Q: The target is a bacterial flavin reductase like domain-containing protein: MKEIQVKDLQLNPMTLISDGWMLITAGNEQNGFNTMTASWGHLGAIWGTNKGLPTATVYIRPQRYTKEFVDREEEFTLSFFSNDYKRQLAYLGTHSGRDEDKVAKMGLTPEFVDNTTYFKEADLVLVCRKIYKAPLVEEGFLDKKLITENYPEKDFHTMYIGEITRVLTR

The starting nanobody, numbered sequentially rather than by an antibody scheme, is: ELQLVESGGGLVQAGGSLTVSCAASGRPISSFHMGWSRQAPGKERELVAVIYTNGFILYADTVKGRFTISRDNAKNTLYLQMNSLKPEDTAMYYCAAYNDFSPDPDYWGQGTQVTVSG

Co-folded model of the target and the binder:
Amino acid sequence: MKEIQVKDLQLNPMTLISDGWMLITAGNEQNGFNTMTASWGHLGAIWGTNKGLPTATVYIRPQRYTKEFVDREEEFTLSFFSNDYKRQLAYLGTHSGRDEDKVAKMGLTPEFVDNTTYFKEADLVLVCRKIYKAPLVEEGFLDKKLITENYPEKDFHTMYIGEITRVLTR
Amino acid sequence: ELQLVESGGGLVQAGGSLTVSCAASGRPISSFHMGWSRQAPGKERELVAVIYTNGFILYADTVKGRFTISRDNAKNTLYLQMNSLKPEDTAMYYCAAYNDFSPDPDYWGQGTQVTVSG
Repeated sequence: MKEIQVKDLQLNPMTLISDGWMLITAGNEQNGFNTMTASWGHLGAIWGTNKGLPTATVYIRPQRYTKEFVDREEEFTLSFFSNDYKRQLAYLGTHSGRDEDKVAKMGLTPEFVDNTTYFKEADLVLVCRKIYKAPLVEEGFLDKKLITENYPEKDFHTMYIGEITRVLTR
Repeated sequence: ELQLVESGGGLVQAGGSLTVSCAASGRPISSFHMGWSRQAPGKERELVAVIYTNGFILYADTVKGRFTISRDNAKNTLYLQMNSLKPEDTAMYYCAAYNDFSPDPDYWGQGTQVTVSG
């Protein structure tokens, strides 16, 4: 994979994330890593002195094994794949790394760089430095149906915003 | 909220076929990843199949090639067509719905019993 600048990205975040899905990954070779599939998130710009910092926002429920890794580490990665890997992404999104070595079972190749992990088979990787996290809180929902529809067990996602520091593409 | 009711279970001879159905109400199933899980006596519940909101389908290795998951959004109904049934497929079959990617569904039905004899 080769590194490019974020300004050179051309993509539609809505369909890339919602239909293409992504792996949220945190950890490294020394401390261990874990990953999960997600279809909810944002790419955009916020904060900074003159222009917004390029950022990715991810959402993780409190019971996900990957949350322990994202909370532990300073960085996380987002990996995006061609449709040829949909089976692997589906599996990784419906099975827990607590119970099995799901990455090895799906035949994905972890790449370790600095203190983070991504996957060799990815078409696009965003390396993100965590800069903000907060749980979604009940009083923040102006449309209360979102609570009843998505959080019947009150397991609200934690929102993480990461500055995109590296972009790797094929 | 979302309610799931399975039906169509029963006794079937080994090698036979059976379709189970899951009627949903309260919300459209097109908004969920929808799946089937099963539990045999004395065993843990296991994932059988999931159809995702984008149309992709995942099957457990034990049923791949024999079972077909499908949905009818107009009838708000999920199906599992089971062919070449084996005694090992004997289980309570549960309909499940996922708001997002998770090892555990957000909604379960009550289950329908499938018993494969011979």

A: All structures and binding changes here are computed, not measured, and reflect how a prediction rates each variant's interface.

Q: Would you expect F101L to help this binder engage the target?

A: No, predicted engagement is about the same. Phe101, in the binder's CDR3, nestles against target Trp21, Thr37, Ala38, Ser39 and Gly93. Leucine gives up Ser39 and Gly93 but keeps the rest, along with a backbone hydrogen bond to target Arg64. A smaller hydrophobic side chain apparently suffices. The parent sequence, meaning the best so far, stays as it is.

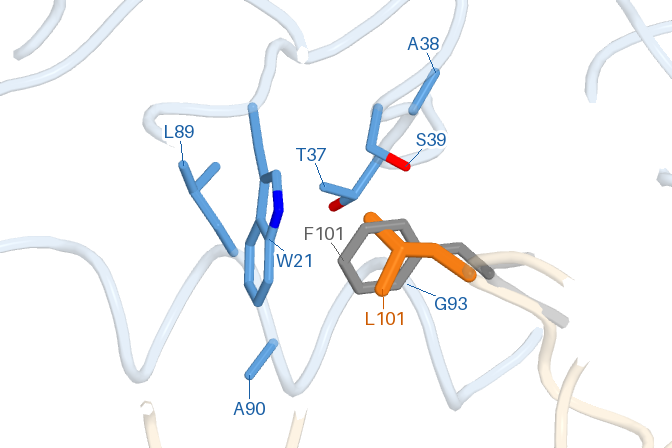
F101L near target Trp21, Thr37 and Ala38, with the old side chain gray, the new one orange and target residues blue. In every panel, a dashed line is a polar contact in that particular model; only those that persist from model to model count as bonds in the text.

Q: Is S102Q/Y107K good or bad news for binding?

A: The prediction is neutral, so neither is kept. In CDR3, Gln102 makes the same backbone-to-backbone hydrogen bond with target Gly93 as serine, a bond that needs no particular side chain. Binder Tyr107 only grazes target Thr148 and Glu149, and lysine finds no lasting partner, so little seems to be at stake there.

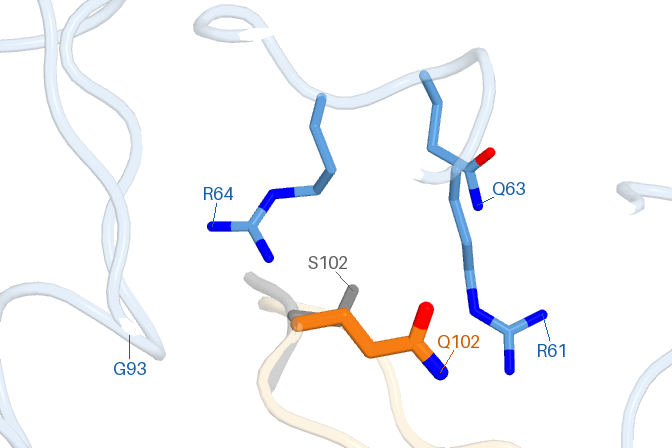
S102Q beside target Arg61, Gln63, Arg64 and Gly93.

Q: How does N99L/D100I alter the interaction with the target?

A: The predicted interaction is enhanced, and this variant becomes the parent sequence. In CDR3, Leu99 still rests on target Asn150 but lacks asparagine's hydrogen bond to the Glu149 backbone. Binder Ile100 lies against target Trp40 and Arg61, giving up aspartate's salt bridge to Arg61 and hydrogen bond to His157, while binder Asp106 pairs with Arg61 instead. This variant alone cannot show which substitution helps.

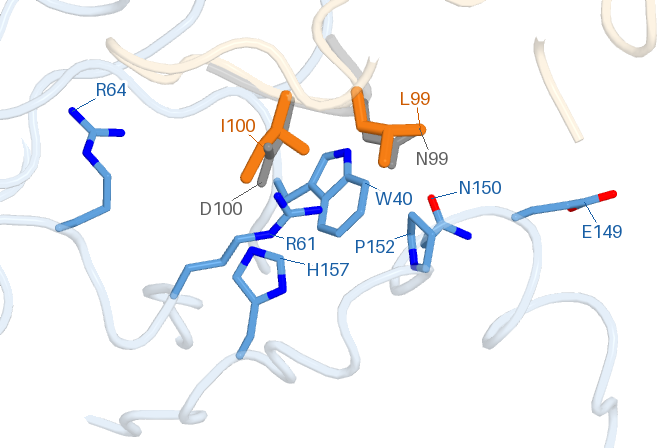
N99L/D100I among target Trp40, Arg61, Glu149, Asn150 and His157.

Q: In what direction, if any, would F101D move binding?

A: Sharply downward in the prediction, so Phe101 stays. Aspartate keeps the backbone hydrogen bond to target Arg64 but loses all of the ring's packing, and neighbouring binder Ser102 lets go of target Gly93. The likely problem is a short, charged group, costly to strip of water, in a site that suits a hydrophobic one.

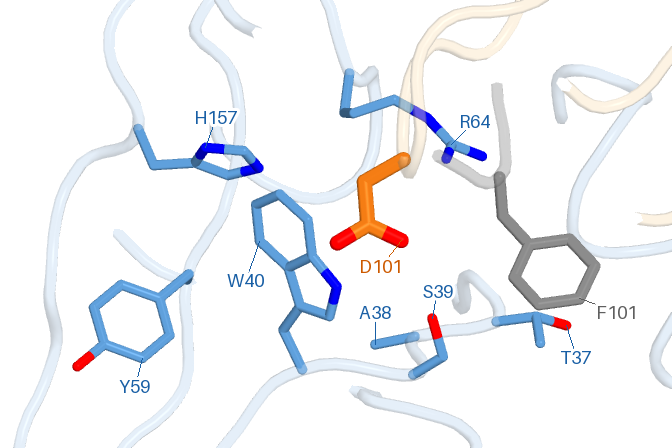
F101D with target Thr37, Ala38, Ser39, Trp40 and Arg64.

Q: Where does the F56Q variant land relative to the parent sequence?

A: On par in predicted binding, and it is not carried forward. Phe56, in CDR2, lies along the target helix bearing Lys86, Arg87 and Ala90. Glutamine holds only Arg87, while binder Leu58 picks up the contact with Ala90, which may offset the loss of the ring.

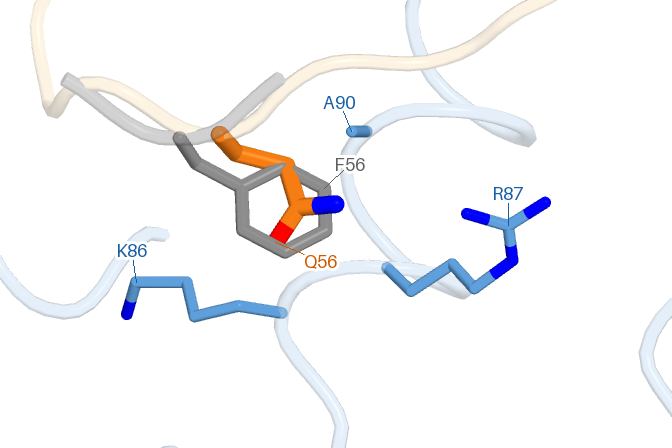
F56Q beside target Lys86, Arg87 and Ala90.

Q: Describe the change in predicted affinity resulting from Y98F.

A: Predicted affinity falls, so Tyr98 remains. This CDR3 residue only brushes target Thr94, and phenylalanine makes no stable contact. Although some contacts form elsewhere, binder Tyr52 loses its hydrogen bonds to target Ala90 and Thr94 and its packing against Thr94. The Tyr98 hydroxyl may therefore act indirectly, by helping to position nearby binder residues.

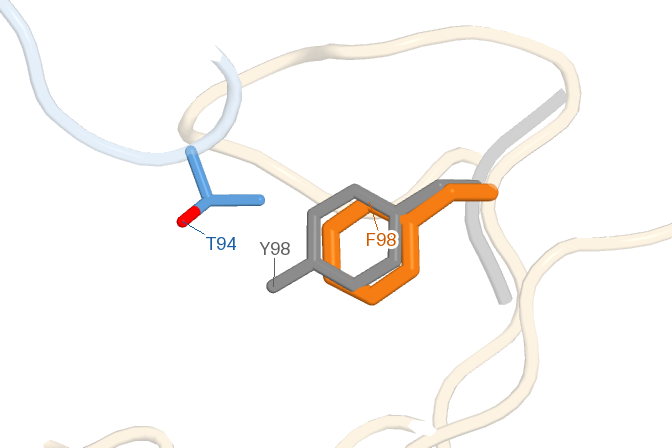
Y98F next to target Thr94.

Q: Would you expect L58F/F101E to help the binder engage the target?

A: No, it is predicted to hinder engagement severely, and both are set aside. In CDR2, Phe58 adds target Arg87 and Ala90 to leucine's contact with Tyr91. Binder Glu101 forms hydrogen bonds with target Ser39 and Trp40 but abandons Trp21, Thr37 and Gly93. The resemblance to F101D suggests that the charge is again costly, though the two substitutions are not separated here.

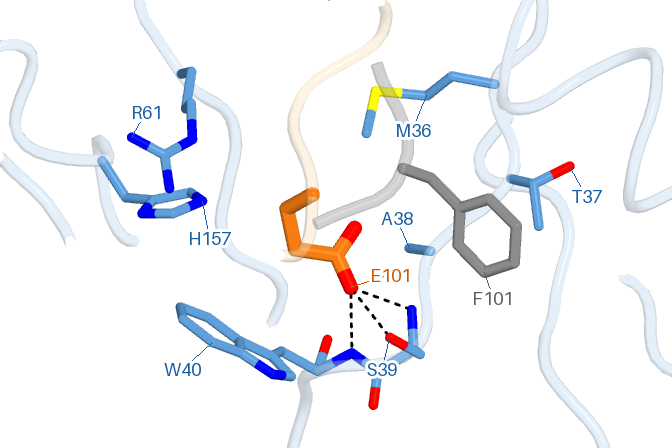
F101E among target Thr37, Ala38, Ser39 and Trp40.

Q: Is F101Y/P103Q good or bad news for binding?

A: Very bad news: predicted binding drops steeply, and the parent sequence stands. In the parent, binder Phe101 occupies the site by target Trp21, and binder Pro103 leans on target Arg64, His95 and Ser96. The variant cannot be placed reliably on the target, so there are no new contacts to explain the drop or assign it to either substitution.

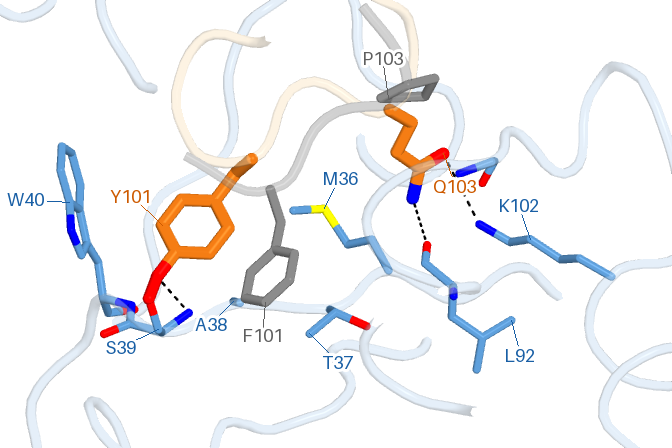
F101Y/P103Q with target Thr37, Ala38, Ser39, Trp40 and His95.

Q: How does the I100D substitution alter the interaction?

A: The modelled interaction is enhanced, giving a new parent sequence. Like isoleucine, binder Asp100 sits against target Trp40 and Arg61, but it adds salt bridges to Arg61 and Arg64 and a hydrogen bond to His157. A carboxylate seems well matched to this basic patch. With aspartate restored, N99L is the only difference from the start, so the earlier gain can be credited to the leucine.

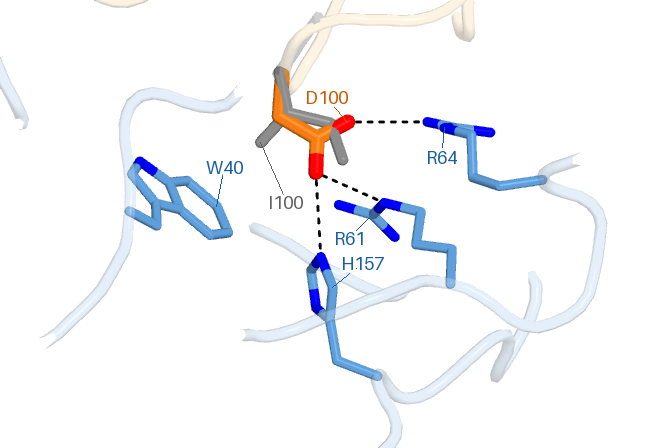
I100D among target Trp40, Arg61, Arg64 and His157.

Q: Which way, if at all, would Y52N/F101Y move binding?

A: Far downward, by prediction, so neither is adopted. Tyr52, in CDR2, contacts target Trp21, Ala90 and Thr94 and hydrogen bonds to the latter two, whereas asparagine reaches only Trp21. Binder Tyr101 retains phenylalanine's contacts and adds a hydrogen bond to target Trp21. Lost packing at 52, a hydroxyl in the hydrophobic site at 101, or both could be responsible.

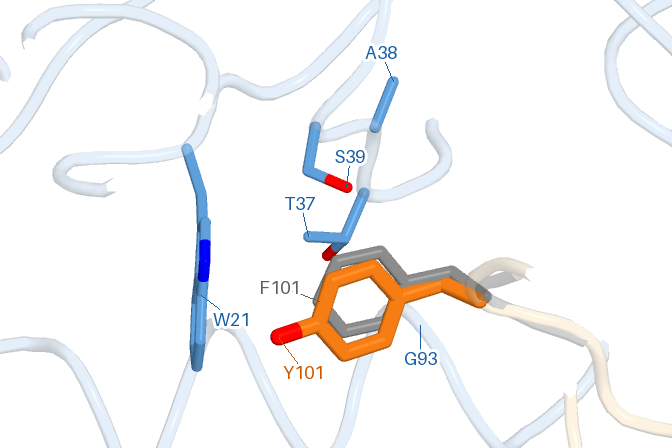
F101Y against target Trp21, Thr37, Ala38, Ser39 and Gly93.

Q: Where does L99A land relative to the parent sequence?

A: Below it in predicted binding, so Leu99 is retained. The leucine rests against target Asn150 and Pro152, while alanine only skims the surface, and binder Asp100 loses its salt bridge to target Arg64. A methyl group is probably too short to fill this spot and steady the neighbouring aspartate.

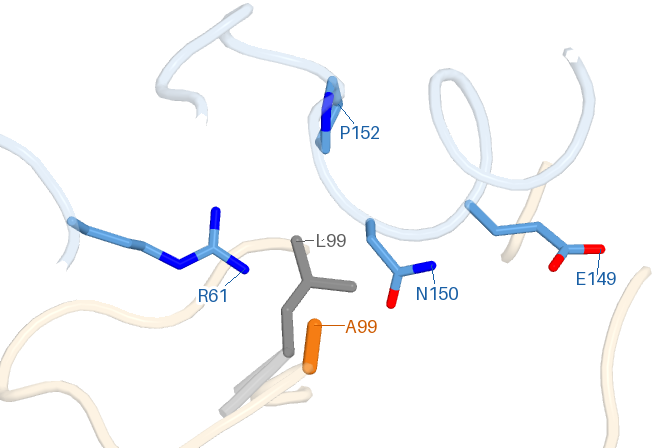
L99A near target Arg61, Glu149, Asn150 and Pro152.

Q: What happens to predicted affinity with P103Y?

A: Predicted affinity falls, and Pro103 stays in CDR3. Tyrosine keeps proline's contacts with target His95 and Ser96, lies against Arg64, and hydrogen bonds to Arg64 and the Tyr65 backbone. Across the interface, however, binder Tyr52 loses its packing with target Thr94, and binder Phe56 and Leu58 come away from target Ala90. The bulkier residue may shift the binder, gaining local contacts at the expense of CDR2.

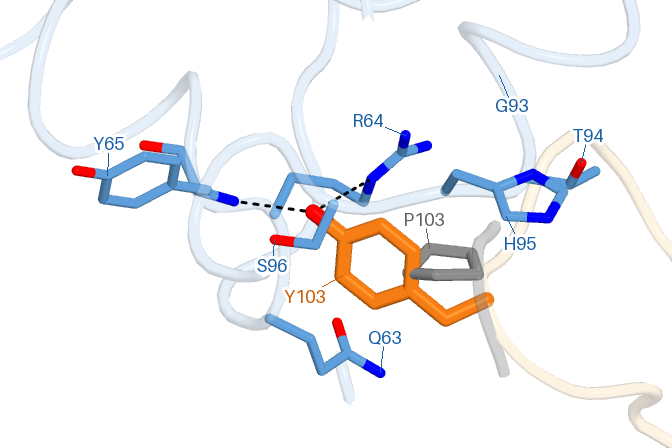
P103Y beside target Arg64, Tyr65, His95 and Ser96.

Q: Would you expect L99D to help engagement?

A: No, it is expected to hinder engagement greatly, and it is dropped. Leucine's packing with target Asn150 and Pro152 gives way to glancing contacts with Arg61, Glu149 and Asn150, and binder Asp100 loses its packing against target Arg61. Besides lacking hydrophobic bulk, as alanine does, aspartate puts a negative charge near target Glu149 and binder Asp100, which may explain the larger penalty.

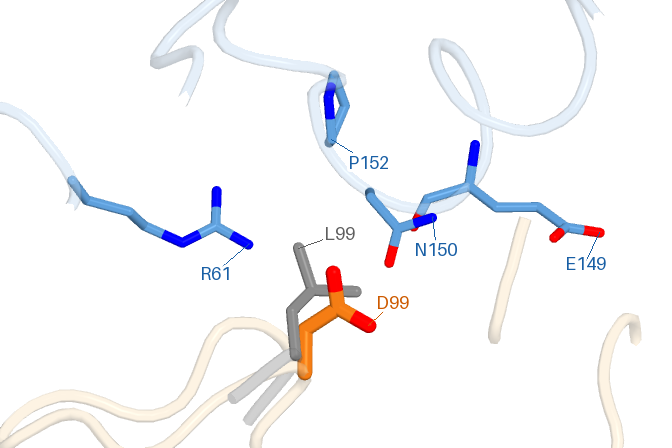
L99D with target Arg61, Glu149, Asn150 and Pro152.

Q: Is F101Q good or bad news for binding?

A: Bad news: modelled binding suffers, so the binder keeps Phe101. Glutamine still meets target Trp21, Thr37 and Gly93, but loses Ala38, Ser39 and the backbone hydrogen bond to Arg64. With leucine tolerated, glutamine harmful and aspartate far more so, the site appears to value hydrophobic character more than aromaticity itself.

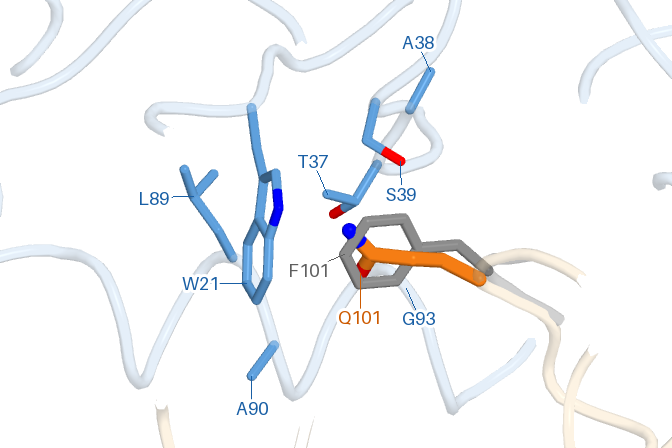
F101Q among target Trp21, Thr37, Ala38, Ser39 and Gly93.

Q: How does L58I alter the interaction with the target?

A: The computed interaction is diminished, and Leu58 stays. The leucine sits on Ala90 and Tyr91 of the target helix, while isoleucine scarcely reaches Arg87 and Ala90. Binder Tyr52, Phe56 and Asp100 also lose some packing. The two side chains match in size and are similarly hydrophobic, so shape is the likely cause, since isoleucine branches closer to the backbone.

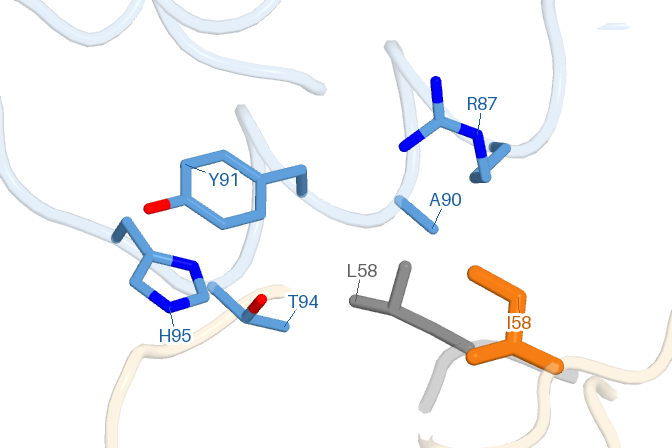
L58I beside target Arg87, Ala90 and Tyr91.

Q: In what direction, if any, would Y107F move binding?

A: Predicted binding stays put, as does the parent sequence. Binder Tyr107 lightly brushes target Glu149 and Pro152, and phenylalanine brushes only Pro152. Together with the neutral variant containing Y107K, this suggests a peripheral position that contributes little.

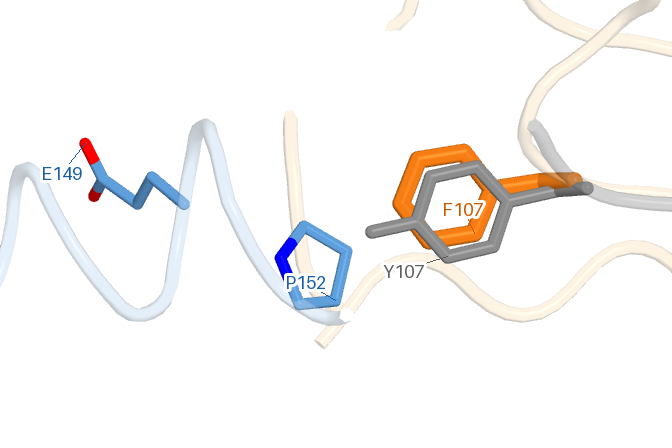
Y107F near target Glu149 and Pro152.

Q: Where does the R27E variant land against the parent sequence?

A: Below it in the predictions, so Arg27 is kept. This CDR1 arginine lies against target Glu149 and hydrogen bonds to its backbone, whereas glutamate holds no persistent contact. Its side chain cannot donate that hydrogen bond and is probably repelled by the target's carboxylate too.

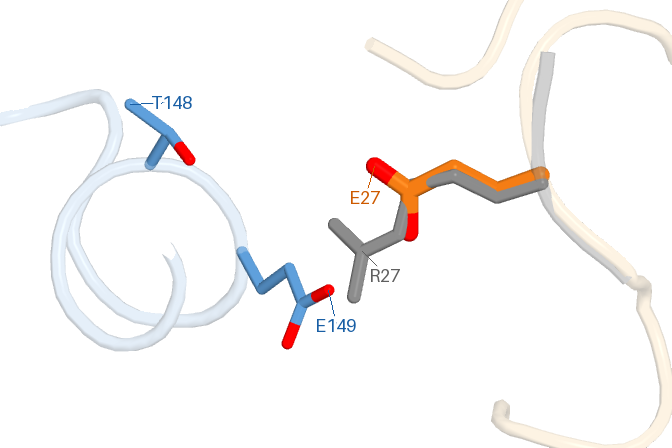
R27E next to target Thr148 and Glu149.

Q: Describe the change in predicted affinity resulting from Y52F.

A: Predicted affinity rises, and the variant becomes the parent sequence. Binder Phe52 preserves the ring's packing with target Trp21, Ala90 and Thr94, while the hydrogen bonds to the Ala90 backbone and to Thr94 disappear. No new contact explains the gain. Possibly those bonds do not repay the cost of removing the hydroxyl from water.

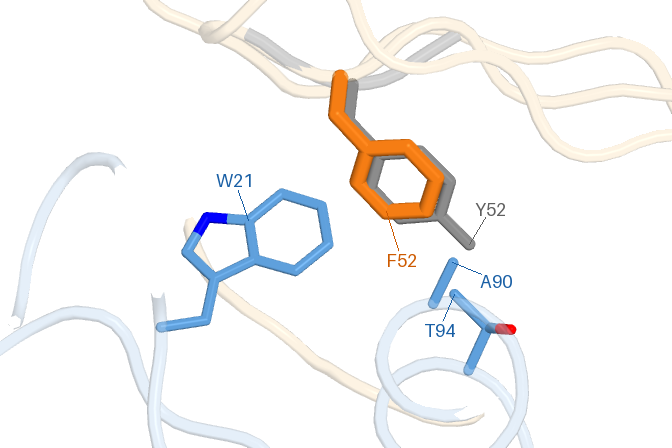
Y52F against target Trp21, Ala90 and Thr94.

Q: Which design comes out best overall?

A: The one carrying Y52F/N99L, which ranks far above the start and has a confidently predicted interface: ELQLVESGGGLVQAGGSLTVSCAASGRPISSFHMGWSRQAPGKERELVAVIFTNGFILYADTVKGRFTISRDNAKNTLYLQMNSLKPEDTAMYYCAAYLDFSPDPDYWGQGTQVTVSG

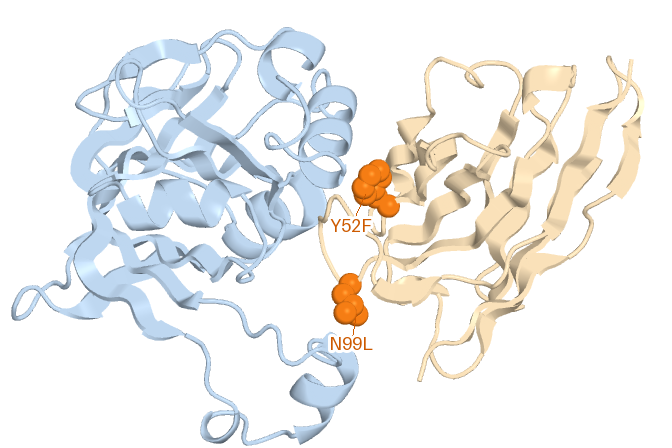
The final complex, with the target pale blue, the binder pale orange and the side chains changed by Y52F/N99L as orange spheres.

Q: What does this target want from a binder?

A: In CDR3, the predictions favor an acidic residue flanked by hydrophobic ones. Binder Leu99 covers target Asn150 and Pro152, binder Asp100 pairs with target Arg61 and Arg64, and binder Phe101 fills the site by target Trp21, Thr37 and Ala38, where leucine does about as well. In CDR2, they favor phenylalanine over tyrosine at 52, and leucine over isoleucine at 58, both beside target Ala90. They also favor keeping binder Arg27 against target Glu149, along with binder Tyr98 and Pro103. Binder positions 56, 102 and 107 tolerate the substitutions tried.

The predictions argue most strongly against negative charge at binder positions 99 and 101. They also disfavor glutamate at 27, alanine at 99, glutamine at 101 and tyrosine at 103. Tyrosine at 101 is suspect, though it appears only alongside other substitutions. Extra hydrogen bonds are no guarantee of better predicted binding here, where hydrophobic fit and well-placed charge seem to count for more.